# Editing a nanobody against a MarR family repressor

The target is the MarR family 2-MHQ and catechol resistance regulon transcriptional repressor from Microbacteriaceae.

Target sequence: MLRFIHAVAQEGAAELREFGLTPAQYQLLVQVGRRPGVAQWQLVEAFGVTKGNVSQLVKRLEQAGLVERARVKASDELSLTDSGRALLERVMPAHDEFMDRQFAALDRGELDTLMRLIMRLARP

Starting nanobody, numbered sequentially along the chain: QVQLVESGGGLVQAGGSLRLSCAASGFTVSEQVMHWYRQAPGKEREWVAAIFADNGFTHYADSVKGRFTISRDNAKNTVYLQMNSLKPEDTAVYYCNVYLTDDDGETYQYWGQGTQVTVSS

Predicted complex (target, then binder):
């Protein structure tokens, strides 16, 4: 199981790099695209990482012109720029197809069984 | 001081080609994501293309994909927009653009003065 997870993660990172993105940058773009106006502190909770790490990711995407922020009351709200939206619209279908290929050896019933078995192993 | 100076615009017939240049000073183009935007009369400024720092990955608005190519010459600190198969709809003022972060972590957007492209039918 660990070898499969690492291989998928490694190949996924390589695929995203062809679009100029790290996996973390991609996930941040996805979250901002799903939740226009999301506050930066809400992303800290979603990512389960430090406040400093999210701040650096936002800064990098802002420098790339993919994300913009607006001060609303006491918080910075994030949204995609036109460039960021266009990039996400190109990358998301390609990345979804990549993920589908990683599980292509399984039919739907096998995938459903795998998911049920994984959930049985997961602890509260 | 950050400066962006666009050039290479002009009048061209539909189906023709132009190459725009954006000479940059005050920062290194290869270290930044560089953008082209355009604004047609009476319309909002729209994003056209970007070239990423370091690896040089490019991406384009759907309206120009396959016809326009963004590139850069790091030795000249210059970004280009090669525009082929031009259409009257491409008529606009073209701007290059960069986002830069200051020492305090604040990010600012910088624009050139623009270069006019006019495509006649």
């Amino acid at each position: 199981m660990l070898r499969f997870i690492h291989a998928v993660a490694q190949e996924g990172a390589a695929e995203l790099r062809e679009f100029g993105l790290t996996p973390a940058q991609y996930q941040l773009l996805v979250q901002v695209g799903r939740r226009p106006g999301v506050a930066q502190w809400q992303l800290v909770e979603a990512f389960g990482v430090t406040k400093g790490n999210v701040s650096q990711l936002v800064k990098r995407l802002e420098q790339a012109g993919l994300v913009e922020r607006a001060r609303v009351k006491a918080s910075d709200e994030l949204s995609l720029t036109d460039s960021g939206r266009a990039l996400l619209e190109r990358v998301m279908p390609a990345h979804d197809e990549f993920m589908d290929r990683q599980f292509a050896a399984l039919d739907r019933g096998e995938l459903d069984t795998l998911m049920r078995l994984i959930m049985r192993l997961a602890r509260p | 001081q950050v400066q962006l100076v666009e050039s290479g615009g002009g009048l061209v017939q539909a189906g023709g080609s132009l190459r725009l240049s954006c000479a940059a000073s005050g920062f290194t183009v290869s270290e930044q994501v560089m953008h082209w935007y355009r604004q047609a009369p009476g319309k909002e400024r729209e994003w056209v293309a970007a070239i990423f720092a370091d690896n040089g990955f490019t991406h384009y608005a759907d309206s120009v994909k396959g016809r326009f190519t963004i590139s850069r010459d790091n030795a000249k600190n210059t970004v280009y927009l090669q525009m082929n198969s031009l259409k009257p709809e491409d008529t606009a003022v073209y701007y290059c653009n960069v986002y830069l972060t200051d020492d305090d972590g604040e990010t600012y957007q910088y624009w050139g003065q623009g270069t006019q492209v006019t495509v006649s039918s």

Every structure and outcome here reflects a prediction model's reading of the interface, and none comes from an experiment.

## Mutant 1: F57Y

F57Y, in the nanobody's CDR2, ranks about level with the starting design. The edit adds a hydroxyl to an aromatic ring. Neither version can be placed on the target with confidence, so there are no reliable contacts to compare. The starting design is the current lead.

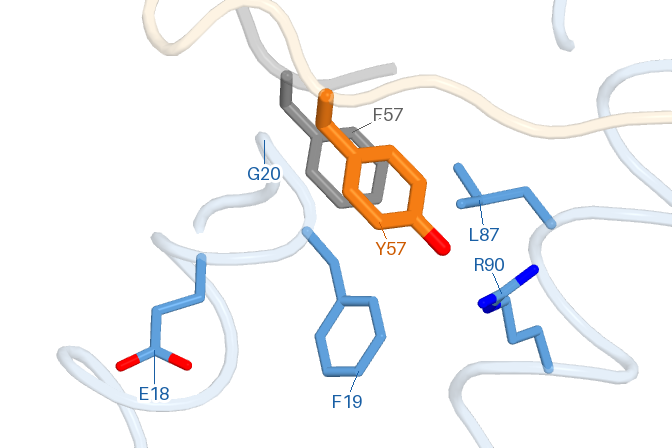
F57Y near target E18, F19, L87 and R90, with the old side chain in gray, the new one in orange and target residues in blue. Here and below, any dashes link polar atoms that lie close in one sampled model; the discussion ignores those that don't recur across predictions.

## Mutant 2: F57R

With F57R, predicted affinity is lower. A flexible, positively charged side chain replaces the hydrophobic ring, and the binding mode stays uncertain. Contacts cannot explain the drop, and the edit is left behind.

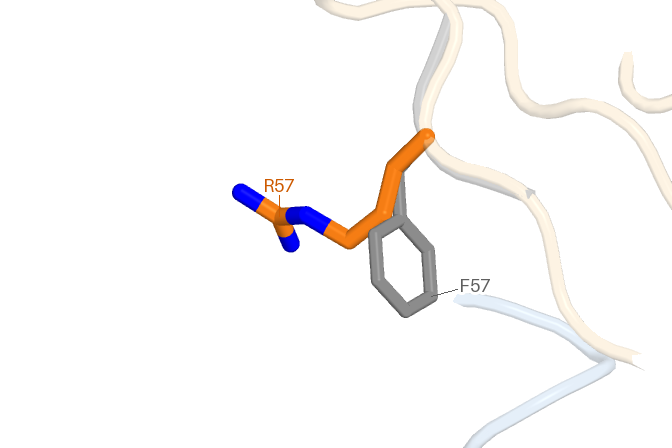
F57R, with the old binder laid onto the new pose and no target residue near enough to draw.

## Mutant 3: T107V

The CDR3 edit T107V outperforms the starting design in silico. For the first time the nanobody settles into a well-defined position, with V107 resting against the target's helical residues E62 and Q63.

Valine has nearly the shape of threonine, with a methyl in place of the hydroxyl. Although glutamate and glutamine have polar tips, their stems are hydrocarbon, which may be why a nonpolar neighbor suits them. This mutant becomes the current lead.

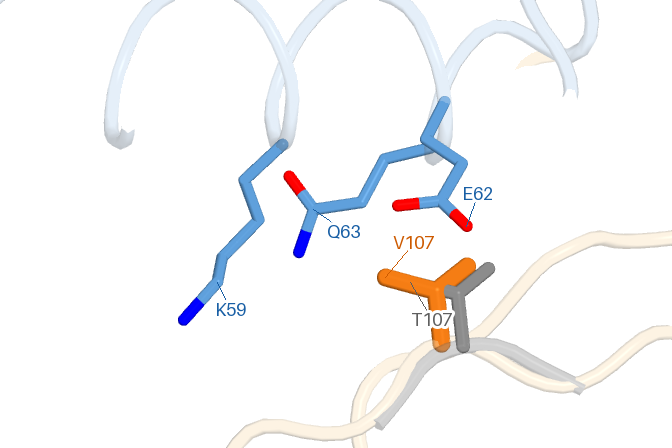
T107V beside target K59, E62 and Q63.

## Mutant 4: H59K/T101H

H59K/T101H ranks far worse than the current lead. In the lead, H59 of CDR2 hydrogen-bonds to target S83 and lies against S83 and L87, while T101 of CDR3 hydrogen-bonds to target Q63. The mutant has no dependable placement.

Lysine lacks histidine's flat ring, and histidine is much bulkier than threonine. Either change could upset a closely fitted hydrogen bond, so the blame cannot be assigned.

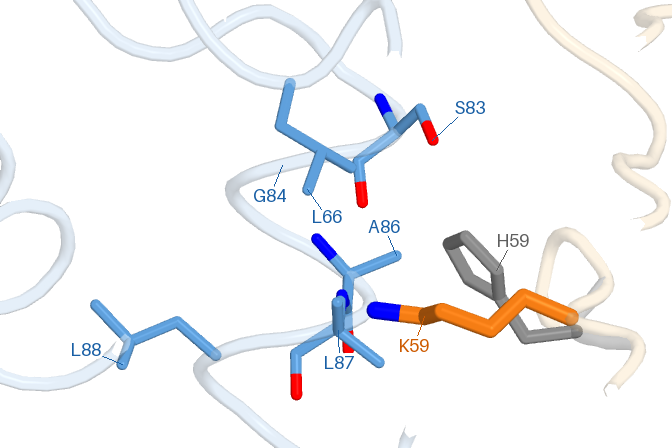
H59K overlaid on the lead's pose, near target L66, S83, A86 and L87.

## Mutant 5: V107A

The predicted effect of V107A is strongly negative. Trimming valine to alanine removes the branches that reached target E62 and Q63, and the complex becomes uncertain again. Together with the threonine result, this suggests that position 107 needs both bulk and nonpolar character. V107 stays.

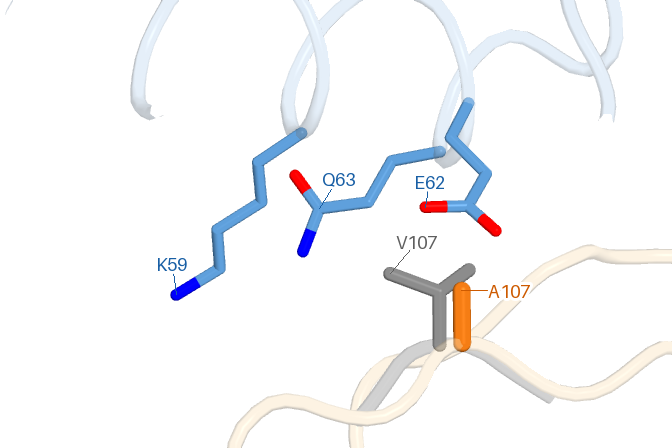
V107A next to target K59, E62 and Q63.

## Mutant 6: F52L/N55D

F52L/N55D, a pair of CDR2 edits, is far inferior by the score. The lead's F52 covers target G20, L66 and L87, and its N55 hydrogen-bonds to the backbone of target R17. After the edits, no clear docking emerges.

Leucine may fill that hydrophobic patch poorly. Aspartate cannot donate a hydrogen bond as asparagine does, and it brings negative charge toward target E18. Both explanations are plausible, and this mutant cannot separate them.

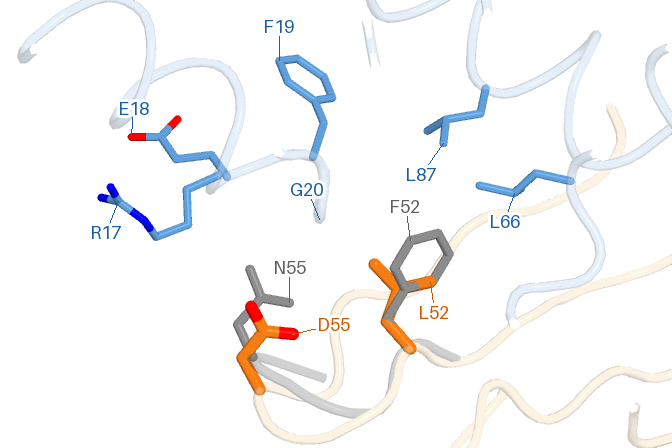
F52L/N55D overlaid on the lead's pose, near target R17, E18, G20, L66 and L87.

## Mutant 7: F57M

Predicted affinity is much lower with F57M. In the current lead, F57 sits against target E18, F19 and L87, whereas the methionine version cannot be reliably positioned. Methionine is hydrophobic too, so the loss probably concerns shape: a thin, flexible chain is a poor substitute for a broad, rigid ring.

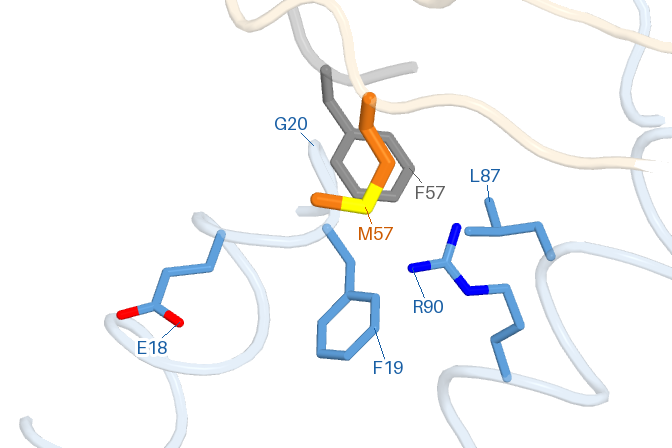
F57M among target E18, F19, G20, L87 and R90.

## Mutant 8: V33L/T101Y

V33L/T101Y underperforms by a wide margin in silico. The lead's V33, in CDR1, touches target A64, and its T101 hydrogen-bonds to target Q63. Both edits enlarge a compact side chain, and the model loses confidence in the complex. Crowding at this end of the target helix is a reasonable guess, though either edit could be responsible.

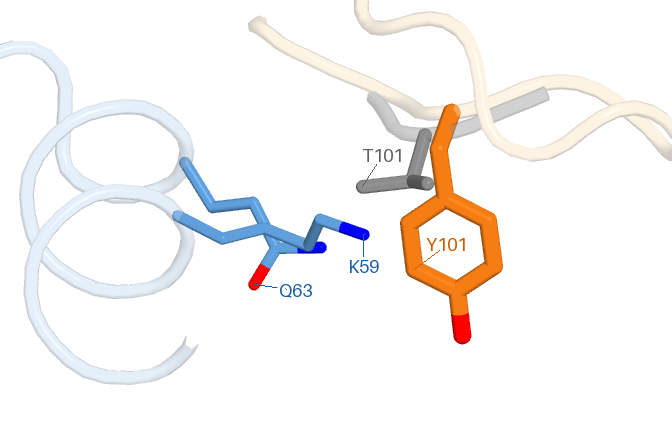
T101Y overlaid on the lead's pose, beside target K59 and Q63.

## Mutant 9: H35Y/F57I

H35Y/F57I ranks much worse, so the lead is unchanged. H35 in CDR1 normally hydrogen-bonds to the backbone of target A64 and lies over G65, while F57 meets target E18, F19 and L87. The mutant has no settled binding mode.

Tyrosine may be too long to make histidine's backbone bond, and isoleucine gives up the ring at 57. The pairing hides how much each matters.

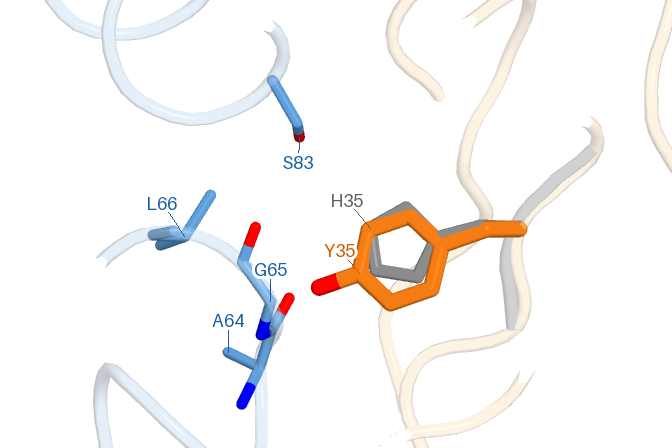
H35Y overlaid on the lead's pose, near target A64, G65, L66 and S83.

## Mutant 10: H59R/G105P

For H59R/G105P, the predicted effect is sharply negative. The edits disturb the nanobody's H59, with its hold on target S83 and L87, and G105 in CDR3, whose backbone hydrogen-bonds to target K59. No trustworthy arrangement remains.

Arginine may fit the histidine site badly and adds positive charge near target R90. Proline restricts the backbone and could bend the loop away. Either might account for the loss.

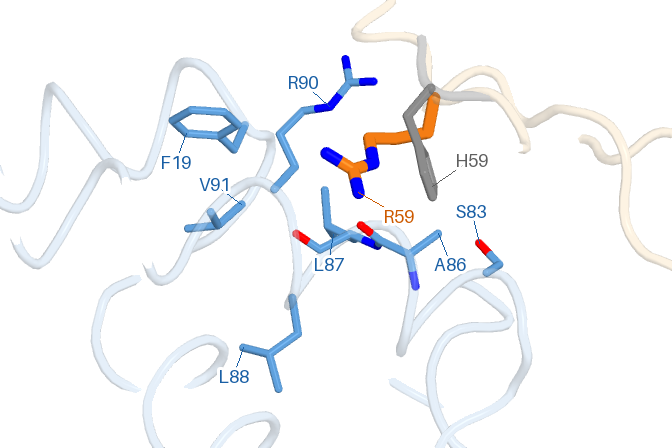
H59R overlaid on the lead's pose, near target F19, S83, L87 and R90.

## Mutant 11: Y99R/T101E

Y99R/T101E, both in CDR3, is far superior by the score. R99 lies against target Q63 and G65, as tyrosine did. Position 101 trades its hydrogen bond to target Q63 for packing and a salt bridge with target K59.

That new charge pair is an appealing explanation, but neither edit is tested alone. Elsewhere, an unfavorable approach between nanobody K65 and target R90 disappears, while another appears between nanobody D62 and target E89. Both edits enter the current lead.

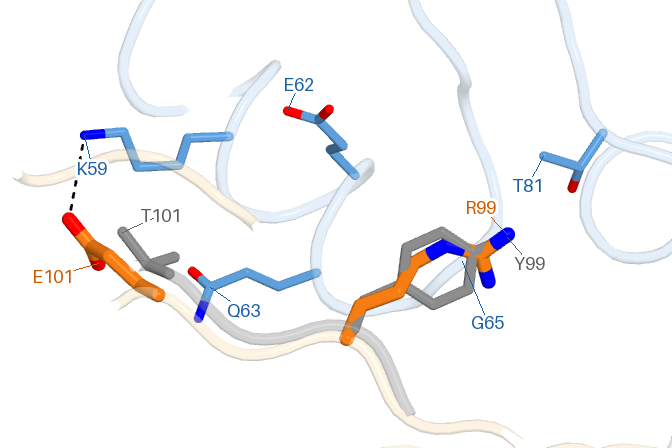
Y99R/T101E with target K59, E62, Q63, G65 and T81.

## Mutant 12: F52M

F52M gives higher predicted affinity. Methionine keeps the contacts with target G20 and L87 but no longer reaches L66. Beyond the edit, nanobody Q32 gains a hydrogen bond to target Q63, and nanobody H59 gains one to the backbone of target S83. The backbone of nanobody T58 loses its bond to target R90.

A long, pliable side chain may let the whole surface seat a little differently, something the shorter, branched leucine might not allow. M52 joins the current lead.

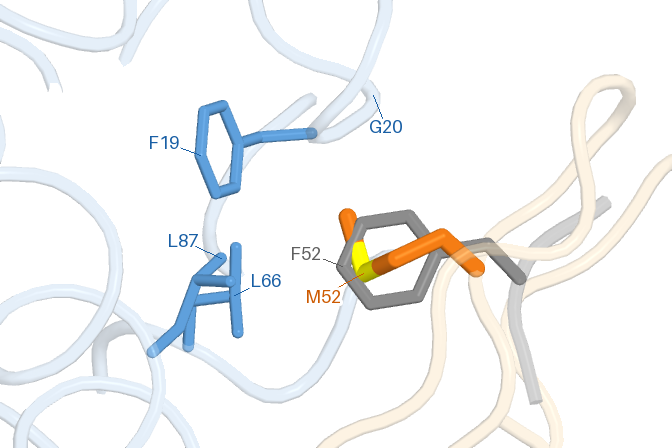
F52M near target F19, G20, L66 and L87.

## Mutant 13: R99L

R99L ranks far below the current lead. Arginine stretches across target Q63 and G65, and with leucine the placement becomes doubtful. Both tyrosine and arginine support a defined complex here, so positive charge seems unnecessary. What they share, and leucine lacks, is long reach and a flat group with polar atoms.

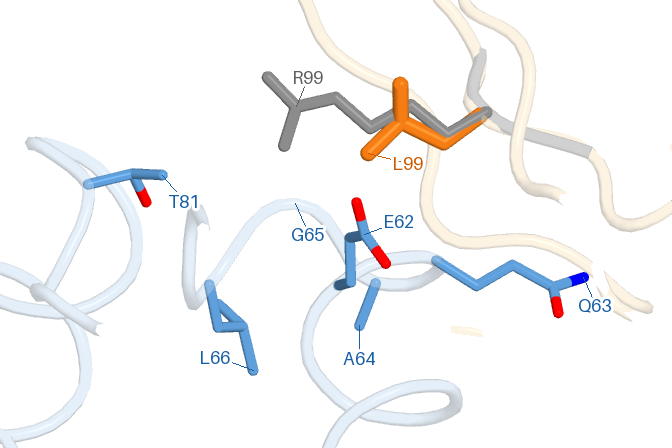
R99L overlaid on the lead's pose, near target E62, Q63, G65 and T81.

## Mutant 14: H35G

H35G badly underperforms the current lead in silico. Removing the side chain takes away the means of hydrogen-bonding to the backbone of target A64 and covering G65, and the docking is no longer convincing. This single edit suggests that H35 is an anchor, although glycine could also loosen the nanobody's own structure.

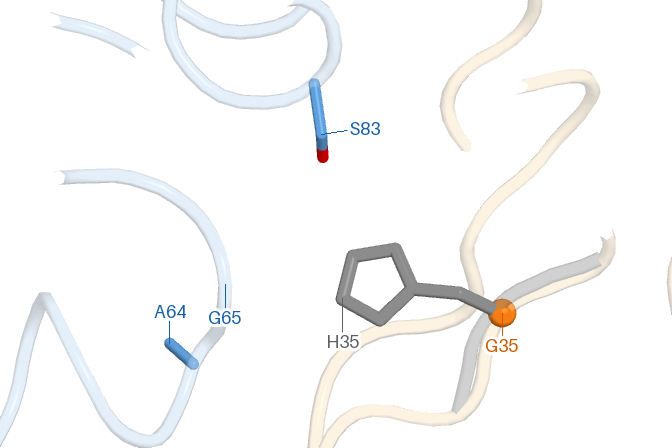
H35G overlaid on the lead's pose, beside target A64, G65 and S83.

## Mutant 15: R99K/G105K

Predicted affinity falls steeply with R99K/G105K. The lead relies on R99 against target Q63 and G65, and on the G105 backbone for a bond to target K59. The mutant's orientation is unresolved.

Lysine at 99 keeps the charge but loses arginine's flat tip. At 105 it adds a positive charge near target K59 and reduces backbone freedom. Their separate costs are unknown.

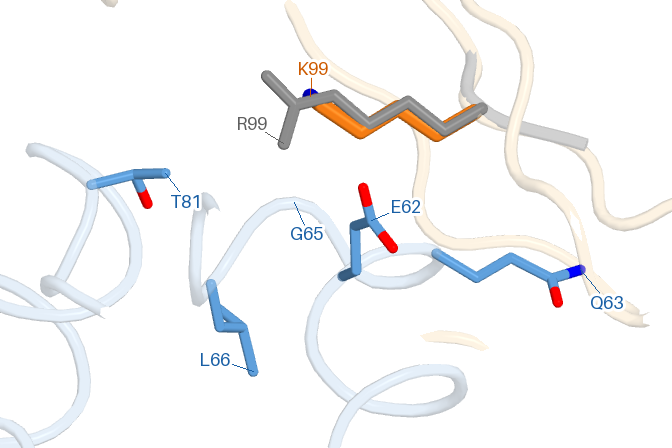
R99K overlaid on the lead's pose, near target E62, Q63, G65 and T81.

## Mutant 16: F57M/G105Q

F57M/G105Q is much inferior by the score, though its complex remains well defined. F57 touches target F19, L87 and R90, while M57 misses L87. Q105 preserves the backbone bond to target K59, and nanobody T58 regains its backbone bond to target R90.

F57M alone was costly in mutant 7, so weaker hydrophobic packing is a likely contributor. Glutamine's share remains unclear, and neither edit is kept.

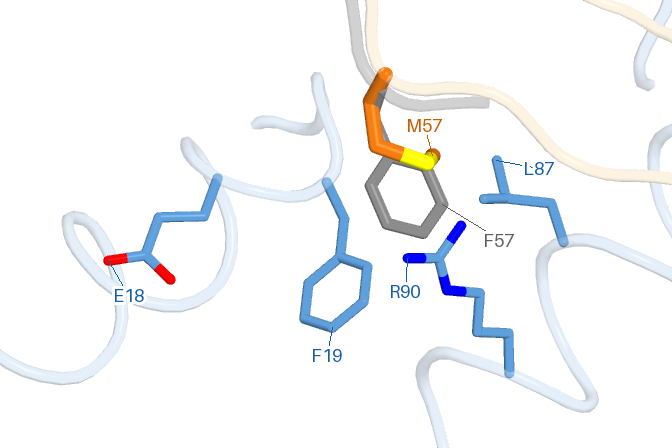
F57M beside target E18, F19, L87 and R90.

## Mutant 17: V33I

V33I has a large negative predicted effect. Isoleucine touches target A64 just as valine does, so the contacts leave the drop unexplained. The site may have no room for an extra carbon, which would also fit the result for the mutant containing V33L.

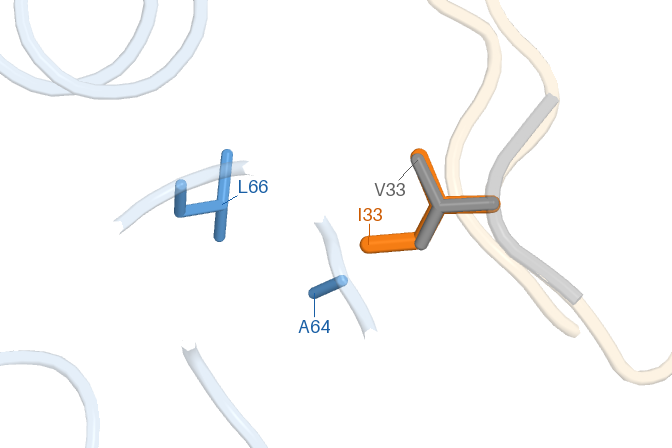
V33I next to target A64 and L66.

## Mutant 18: F57Y

Tried on the current lead, F57Y leaves predicted affinity essentially unchanged. Tyrosine keeps the contacts with target F19 and L87 and touches E18 in place of R90. The ring appears to be what matters, with the hydroxyl tolerated but offering no clear benefit. F57 is retained.

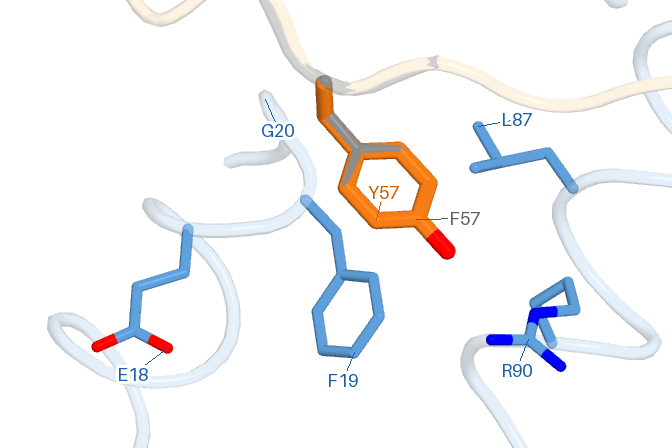
F57Y among target E18, F19, G20, L87 and R90.

## What this target wants from a binder

The best design overall is mutant 12, which carries F52M/Y99R/T101E/T107V. It ranks far better than the start and has a confidently predicted interface.

Final sequence: QVQLVESGGGLVQAGGSLRLSCAASGFTVSEQVMHWYRQAPGKEREWVAAIMADNGFTHYADSVKGRFTISRDNAKNTVYLQMNSLKPEDTAVYYCNVRLEDDDGEVYQYWGQGTQVTVSS

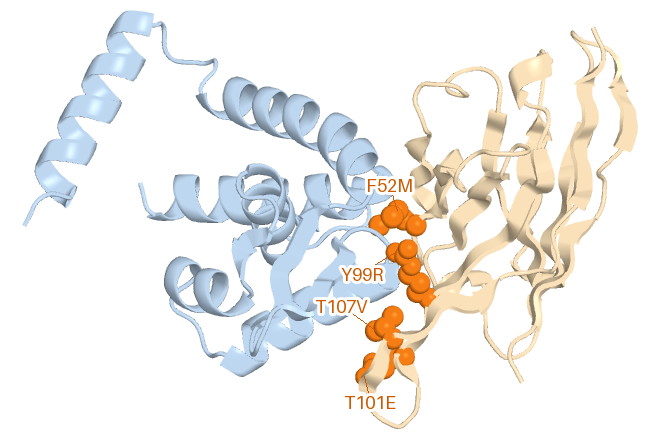
The final complex, with the target in pale blue, the nanobody in pale orange and side chains that differ from the start as orange spheres.

Along the target stretch from K59 to G65, the predictions favor closely fitted CDR1 and CDR3 residues. Nanobody position 107 suits a branched, nonpolar valine against target E62 and Q63, and 33 suits a compact valine against A64. Histidine at 35 bonds to the target's A64 backbone, and Q32 bonds to its Q63. A long arginine at 99 and an acidic glutamate at 101 are favored as a pair, with the glutamate and the G105 backbone both engaging target K59.

Around target F19, G20 and L87, the predictions favor a flexible methionine at nanobody position 52 and an aromatic ring at 57. Nanobody N55 bonds to the backbone of target R17 and E18, and H59 holds target S83, although both were changed only alongside other edits. Framework W47, never edited, rests against target D82, S83 and A86.

The clearest things to avoid, by these predictions, are losing the ring at 57, shrinking 107 to alanine, stripping the side chain from 35, enlarging 33 and placing leucine at 99. Proline, lysine and glutamine at 105 each appear only in double mutants that rank far worse, so glycine is the cautious choice there.